Shaping a nanobody against ribosomal protein bS6

How do you grip a surface that is greasy and charged at once? The target here, small ribosomal subunit protein bS6 from Actinomycetota, offers a sheet of strands where hydrophobic side chains lie among acids and bases, with a loop alongside. A binder has to cover the oily parts without stranding the charges.

The target sequence: MRPYEIVVILDAHLEEAAVQAVINRTGELLSASGGQLTRADKWGKRRLAYEIDHRSEGYYLLMEVSVEPDAVSELDRSLRLTEGVVRHKIVRMPEHSGARAARPRADEPALAGPEHTE

The starting nanobody: QVQLVESGGGLVQPGGSLRLSCVASGFTGYTISQNWFRQAPGKEREFVAGVLTFFEIYYYADSVKGRFTVSRDDAKNTVYLQMNSLKPEDTGVYYCKREEAERPDDLWGQGTQVTVSS

All structures and binding outcomes here come from computer prediction, with no laboratory measurement behind them. Residues are numbered sequentially along each chain, without an antibody numbering scheme. Each candidate makes one swap in the binder and is compared with the working design, the best so far.

Binder Y59, in CDR2, rests against the target's loop residues A49 and Y50. Does predicted binding go down with Y59->R? Yes, it does, and the candidate has no reliable docked position. A flexible, charged arginine is probably a poor substitute for a ring against this loop.

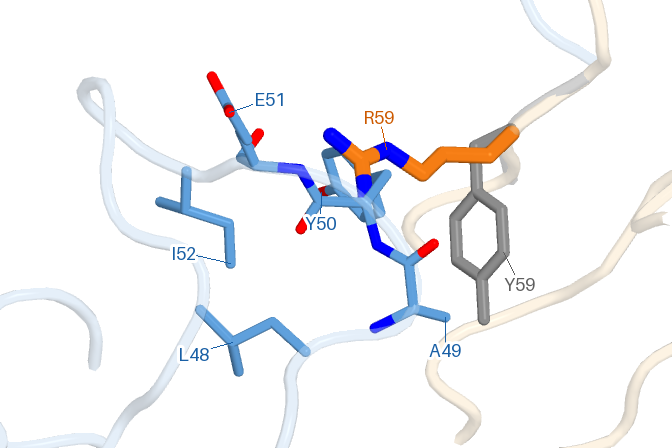
Y59->R overlaid on the earlier pose near target A49, Y50 and I52, with the old side chain gray, the new one orange and target residues blue. Dashes in these pictures mark polar contacts in a single prediction; the description keeps to bonds found in a majority of the models.

Nearby in CDR2, I57 also leans on target Y50. Does I57->P leave predicted affinity intact? No, it drops, and no convincing complex forms. Proline restricts the backbone and removes its amide hydrogen, which may distort the binder's loop.

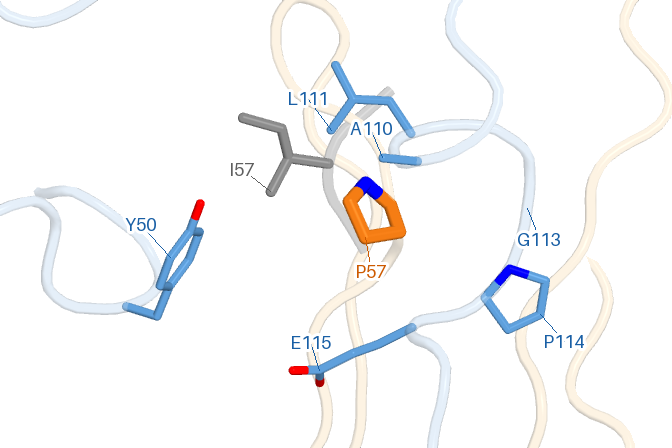
I57->P overlaid on the earlier pose, with target Y50 and P114.

F55, also in CDR2, nestles among target V7, I9, R87, H88 and K89. With F55->I, is modelled binding tightened or loosened? Loosened, by the look of it, with the binder's placement left uncertain. Isoleucine is still hydrophobic, but likely lacks the reach and flat face to span this patch.

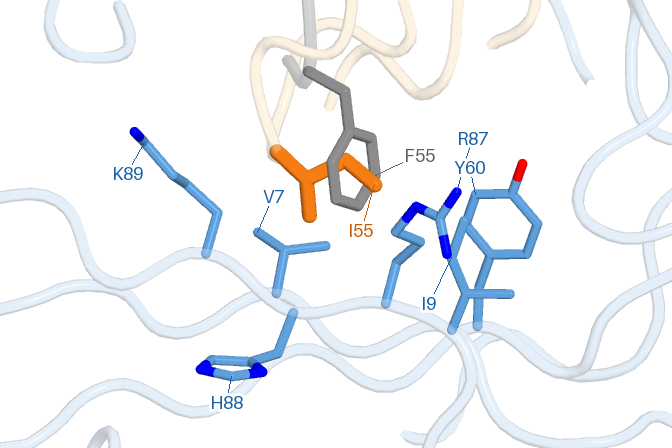
F55->I with target V7, I9, R87, H88 and K89.

Q34, in CDR1, has no lasting contact with the target. Does Q34->L favor predicted binding or disfavor it? It disfavors it, and the model cannot dock the candidate with confidence. The contacts don't explain this, though glutamine might support the binder's own structure.

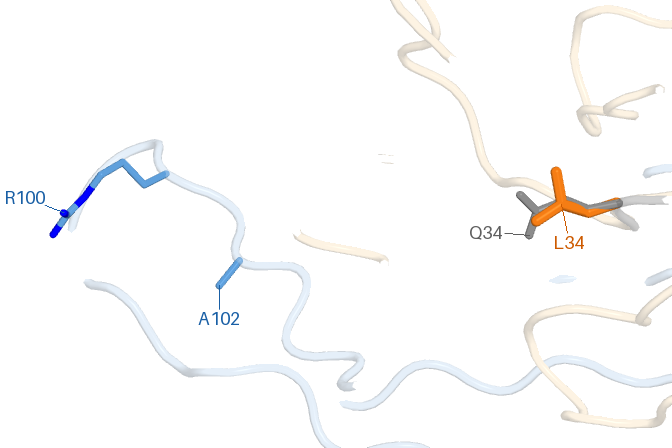
Q34->L with target R100 and A102.

CDR1's Y30 hydrogen-bonds to target E5 and E64 and lies against target E5, W43, L62 and A101. Does Y30->L enhance computed affinity? No, it diminishes it, and no dependable pose emerges. Leucine has neither a hydroxyl for the acids nor a ring for the packing, and either loss could matter. The starting sequence remains the working design.

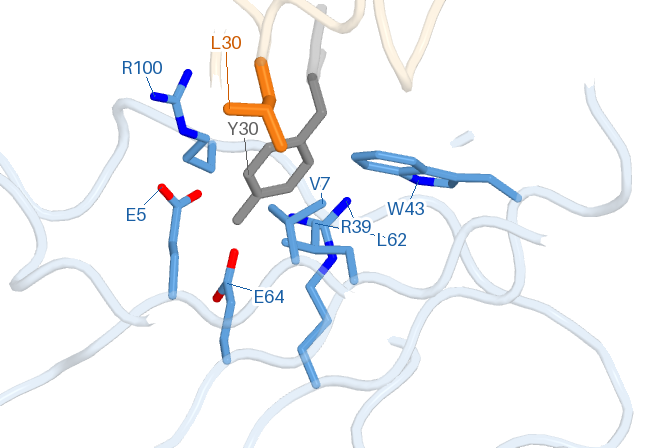
Y30->L with target E5, W43, L62 and E64.

Back at binder I57, the contact is with target Y50. How does predicted binding shift, if at all, with I57->E? It shifts sharply upward, and this becomes the working design. The glutamate forms a salt bridge with target R87. As the binder repositions, its L52 gains a backbone hydrogen bond to target Y50, and its Y59 lets go of target A49. The charge pair is the likely driver, perhaps helped by the new seating.

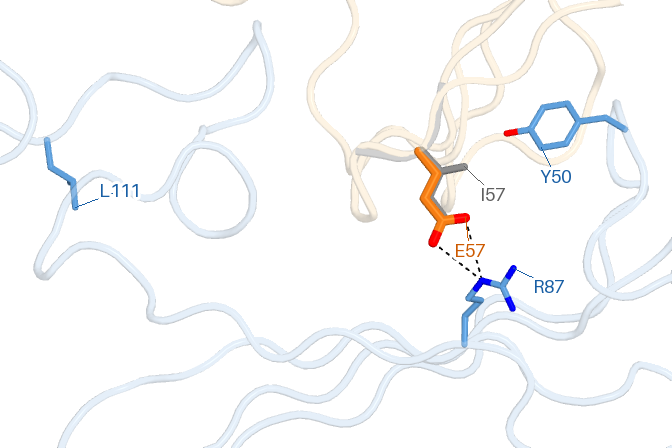
I57->E with target Y50 and R87.

G26, in CDR1, makes no steady contact with the target. Does G26->R lower predicted binding? No, it stays about level. The pose moves, but the arginine finds no regular partner, so glycine stays.

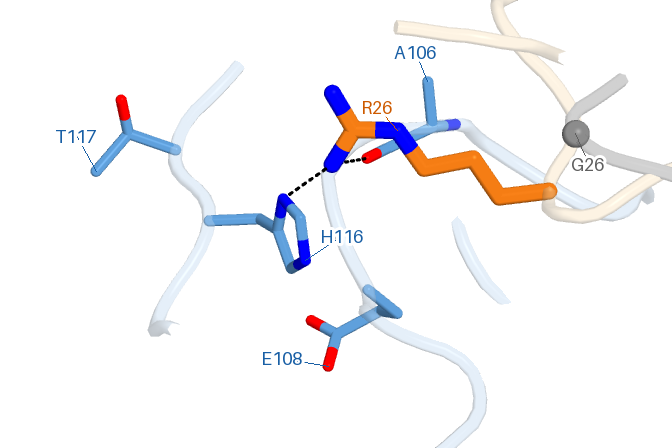
G26->R with target A106, E108, H116 and T117.

Binder R103, in CDR3, sits close to another positive charge, target R105. Does R103->D leave modelled affinity intact? Yes, it is about the same, and the swap is not kept. Aspartate ends the like-charge pairing without gaining a stable contact, which suggests that the repulsion costs little.

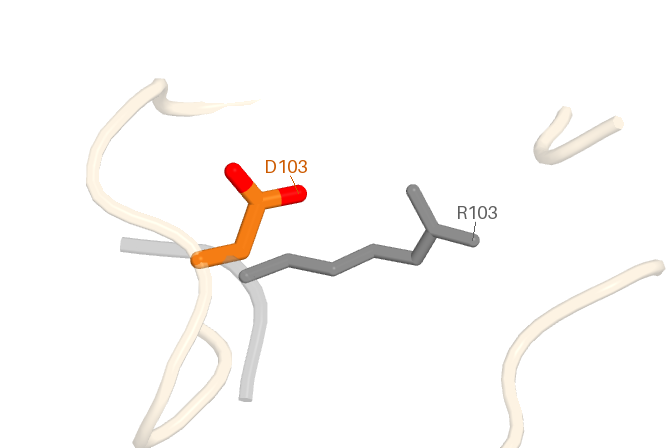
R103->D with the old binder overlaid on the new pose and no target residue close enough to draw.

Its CDR3 neighbor E102 has a salt bridge with target R105 but lies near the like-charged target D41. With E102->D, is predicted binding tightened or loosened? Seemingly neither, so glutamate stays. The pose shifts and the shorter acid holds no steady contact. Losing an attraction and a repulsion together may roughly cancel out.

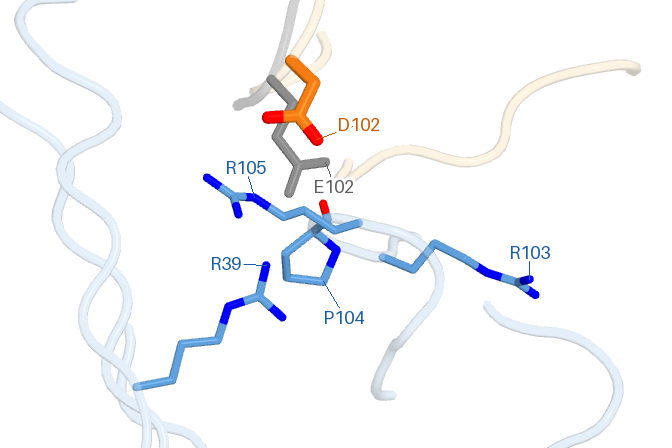
E102->D with target R39, R103, P104 and R105.

Binder Y59 now rests on target Y50. Does Y59->F favor computed binding or disfavor it? Neither, it seems, and tyrosine is retained. Phenylalanine keeps the contact with Y50, while binder E102 is no longer close to target D41. Taken with the arginine result, this suggests that the ring matters here and the hydroxyl is dispensable.

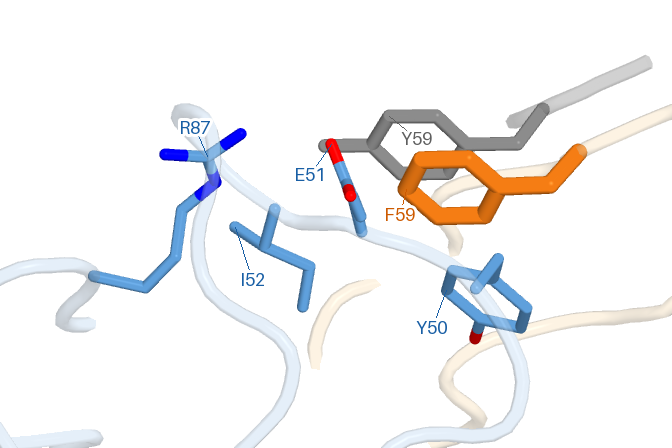
Y59->F with target Y50, E51, I52 and R87.

N35, in CDR1, just grazes target A49 and Y50. Does N35->T show enhanced predicted affinity over the working design? No, it is comparable, and is set aside. In a shifted pose, threonine brushes only A49. Such glancing contacts probably contribute little.

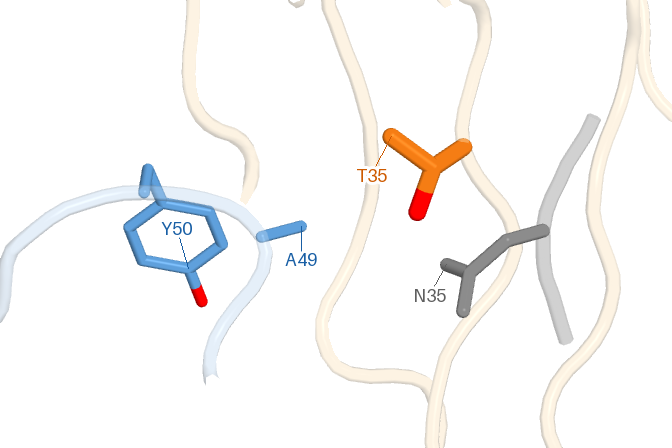
N35->T with target A49 and Y50.

Binder E102 still pairs with target R105 and sits near the acidic target D41. How does modelled binding shift, if at all, with E102->Y? It shifts upward, and the swap joins the working design. The pose adjusts, and tyrosine hydrogen-bonds to target R39, D41 and W43 while lying against W43. Since aspartate also escaped D41 without benefit, these new contacts are the likelier explanation. A hydroxyl can both donate and accept hydrogen bonds, which suits a spot where an acid and a base sit together.

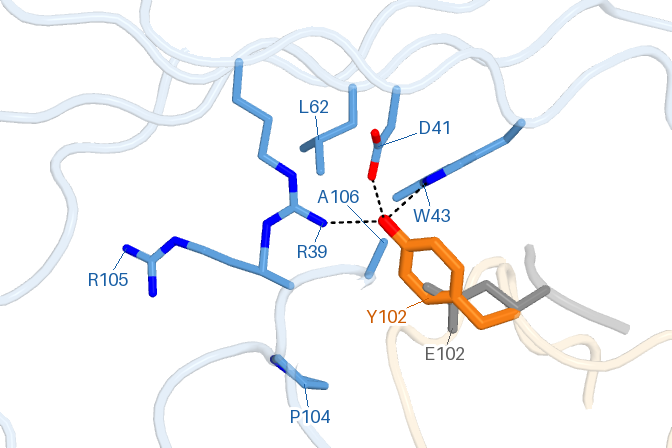
E102->Y with target R39, D41 and W43.

In this updated design, binder G26 still has no regular target partner. Does predicted binding go down with G26->R here? No, it holds level, and the swap is left out. The pose shifts, the arginine skims target D107, and binder F27 meets target P104. These peripheral contacts apparently add little.

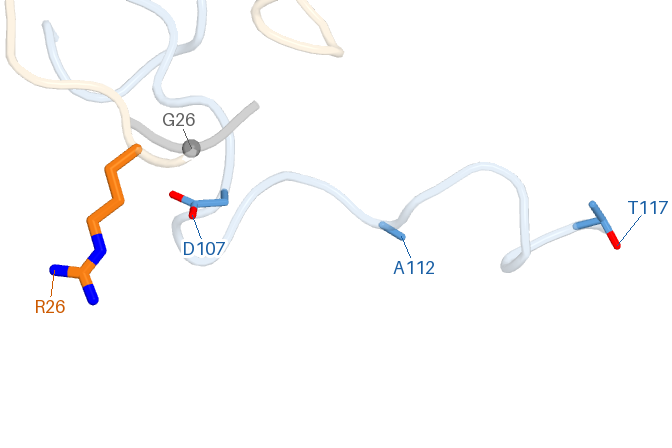
G26->R with target D107, A112 and T117.

CDR1's I32 sits against target W43, R46 and Y60. Does I32->L leave predicted affinity unchanged? No, it increases, and leucine is carried forward. It touches the same residues, but the binder settles differently, and its L52 now meets target I52. Leucine branches farther from the backbone than isoleucine, so it may simply fit this surface better.

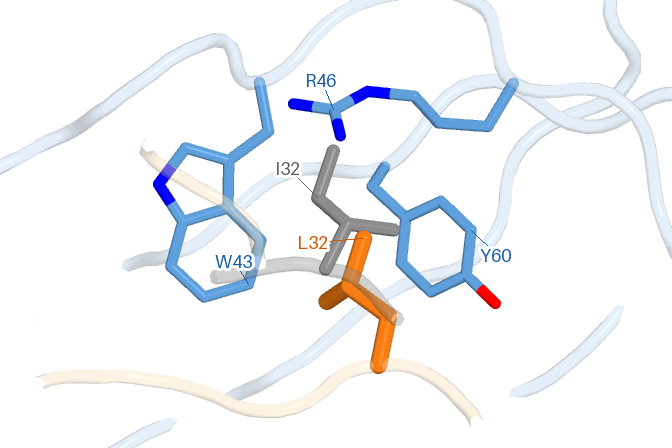
I32->L with target W43, R46 and Y60.

With that leucine in place, binder G26 remains without a consistent target contact. Does G26->R now tighten or loosen modelled binding? Seemingly neither, so glycine stays. The pose moves and the arginine again goes unpartnered, as expected of a position outside the main interface.

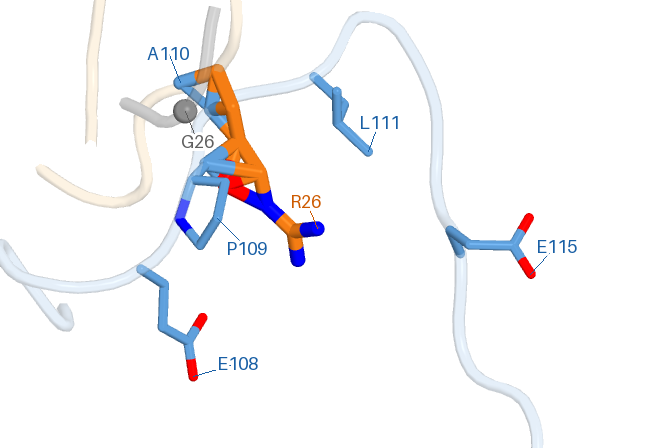
G26->R with the old binder overlaid on the new pose, near target E108, P109 and E115.

Binder P104, in CDR3, has no persistent contact with the target. Does P104->E favor predicted binding or disfavor it? Neither, it seems, and proline is kept. The pose shifts, but the glutamate engages nothing steadily, so its charge presumably has little to act on.

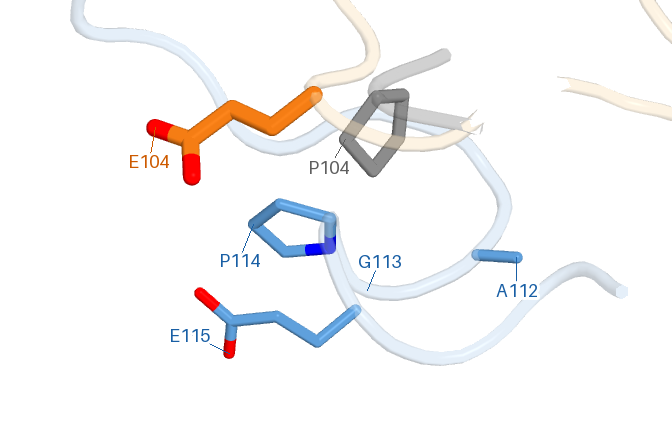
P104->E with target A112, G113, P114 and E115.

E99, in CDR3, lies along target R46 and forms a salt bridge with it. Does E99->D enhance computed affinity? No, it is comparable, and glutamate remains. The pose shifts, and the shorter aspartate loses R46 and only brushes target R47. The contacts don't explain why this costs so little, though the bridge may be a minor contributor.

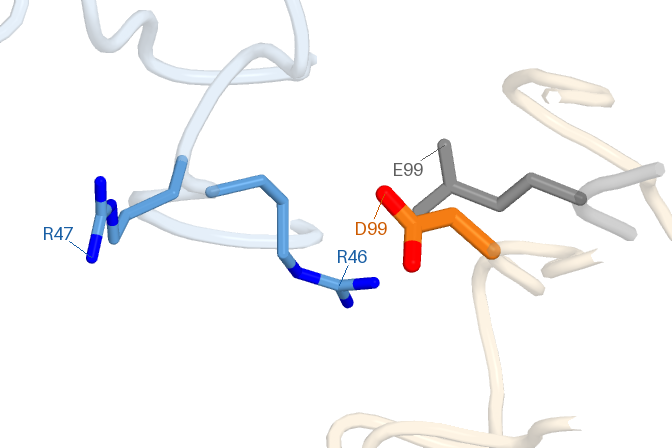
E99->D with target R46 and R47.

Binder L32 rests on target W43, R46 and Y60. How does predicted binding shift, if at all, with L32->N? It shifts steeply downward, so leucine stays. Asparagine still touches W43 and Y60 but loses R46, and a new salt bridge from binder E56 to target K89 in the altered pose does not make up the difference. Although close to leucine in shape, a polar amide is probably costly to bury against these rings.

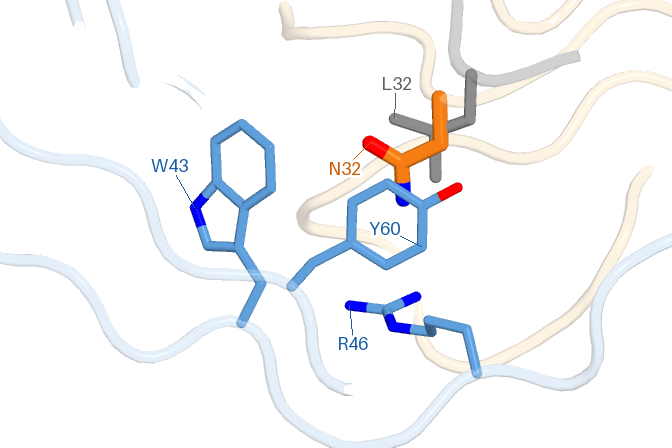
L32->N with target W43, R46 and Y60.

The best design overall carries I57->E, E102->Y and I32->L. Its predicted binding is far better than the starting nanobody's, and its interface is modelled with confidence.

The final sequence: QVQLVESGGGLVQPGGSLRLSCVASGFTGYTLSQNWFRQAPGKEREFVAGVLTFFEEYYYADSVKGRFTVSRDDAKNTVYLQMNSLKPEDTGVYYCKREEAYRPDDLWGQGTQVTVSS

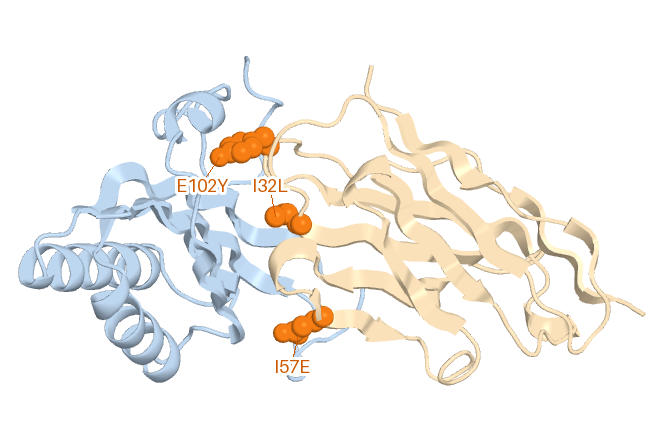
The whole final complex, with the target pale blue, the binder pale orange and the side chains that differ from the start as orange spheres.

So what does this target want? On the strands, the predictions favor aromatic rings at binder position 55, over the patch around target V7 and I9, and at position 30, where tyrosine covers target W43 and L62 and hydrogen-bonds to target E5. They favor a hydrophobic side chain at 32, leucine best among those tried, against target W43, R46 and Y60. Against the target's loop, position 59 appears to need a ring, with tyrosine and phenylalanine about equal.

For the charged parts, the predictions favor glutamate at binder 57 to pair with target R87, and tyrosine over an acid at 102, facing target R39, D41 and W43. The backbone of binder E100 and A101 also hydrogen-bonds to target R46, though no swap tests those positions.

The models argue against aliphatic replacements at binder 30 and 55, asparagine at 32, leucine at 34, proline at 57 and arginine at 59. New charges at 26, 103 and 104 bring no predicted gain, so charge seems worth adding where it has a steady partner on the target.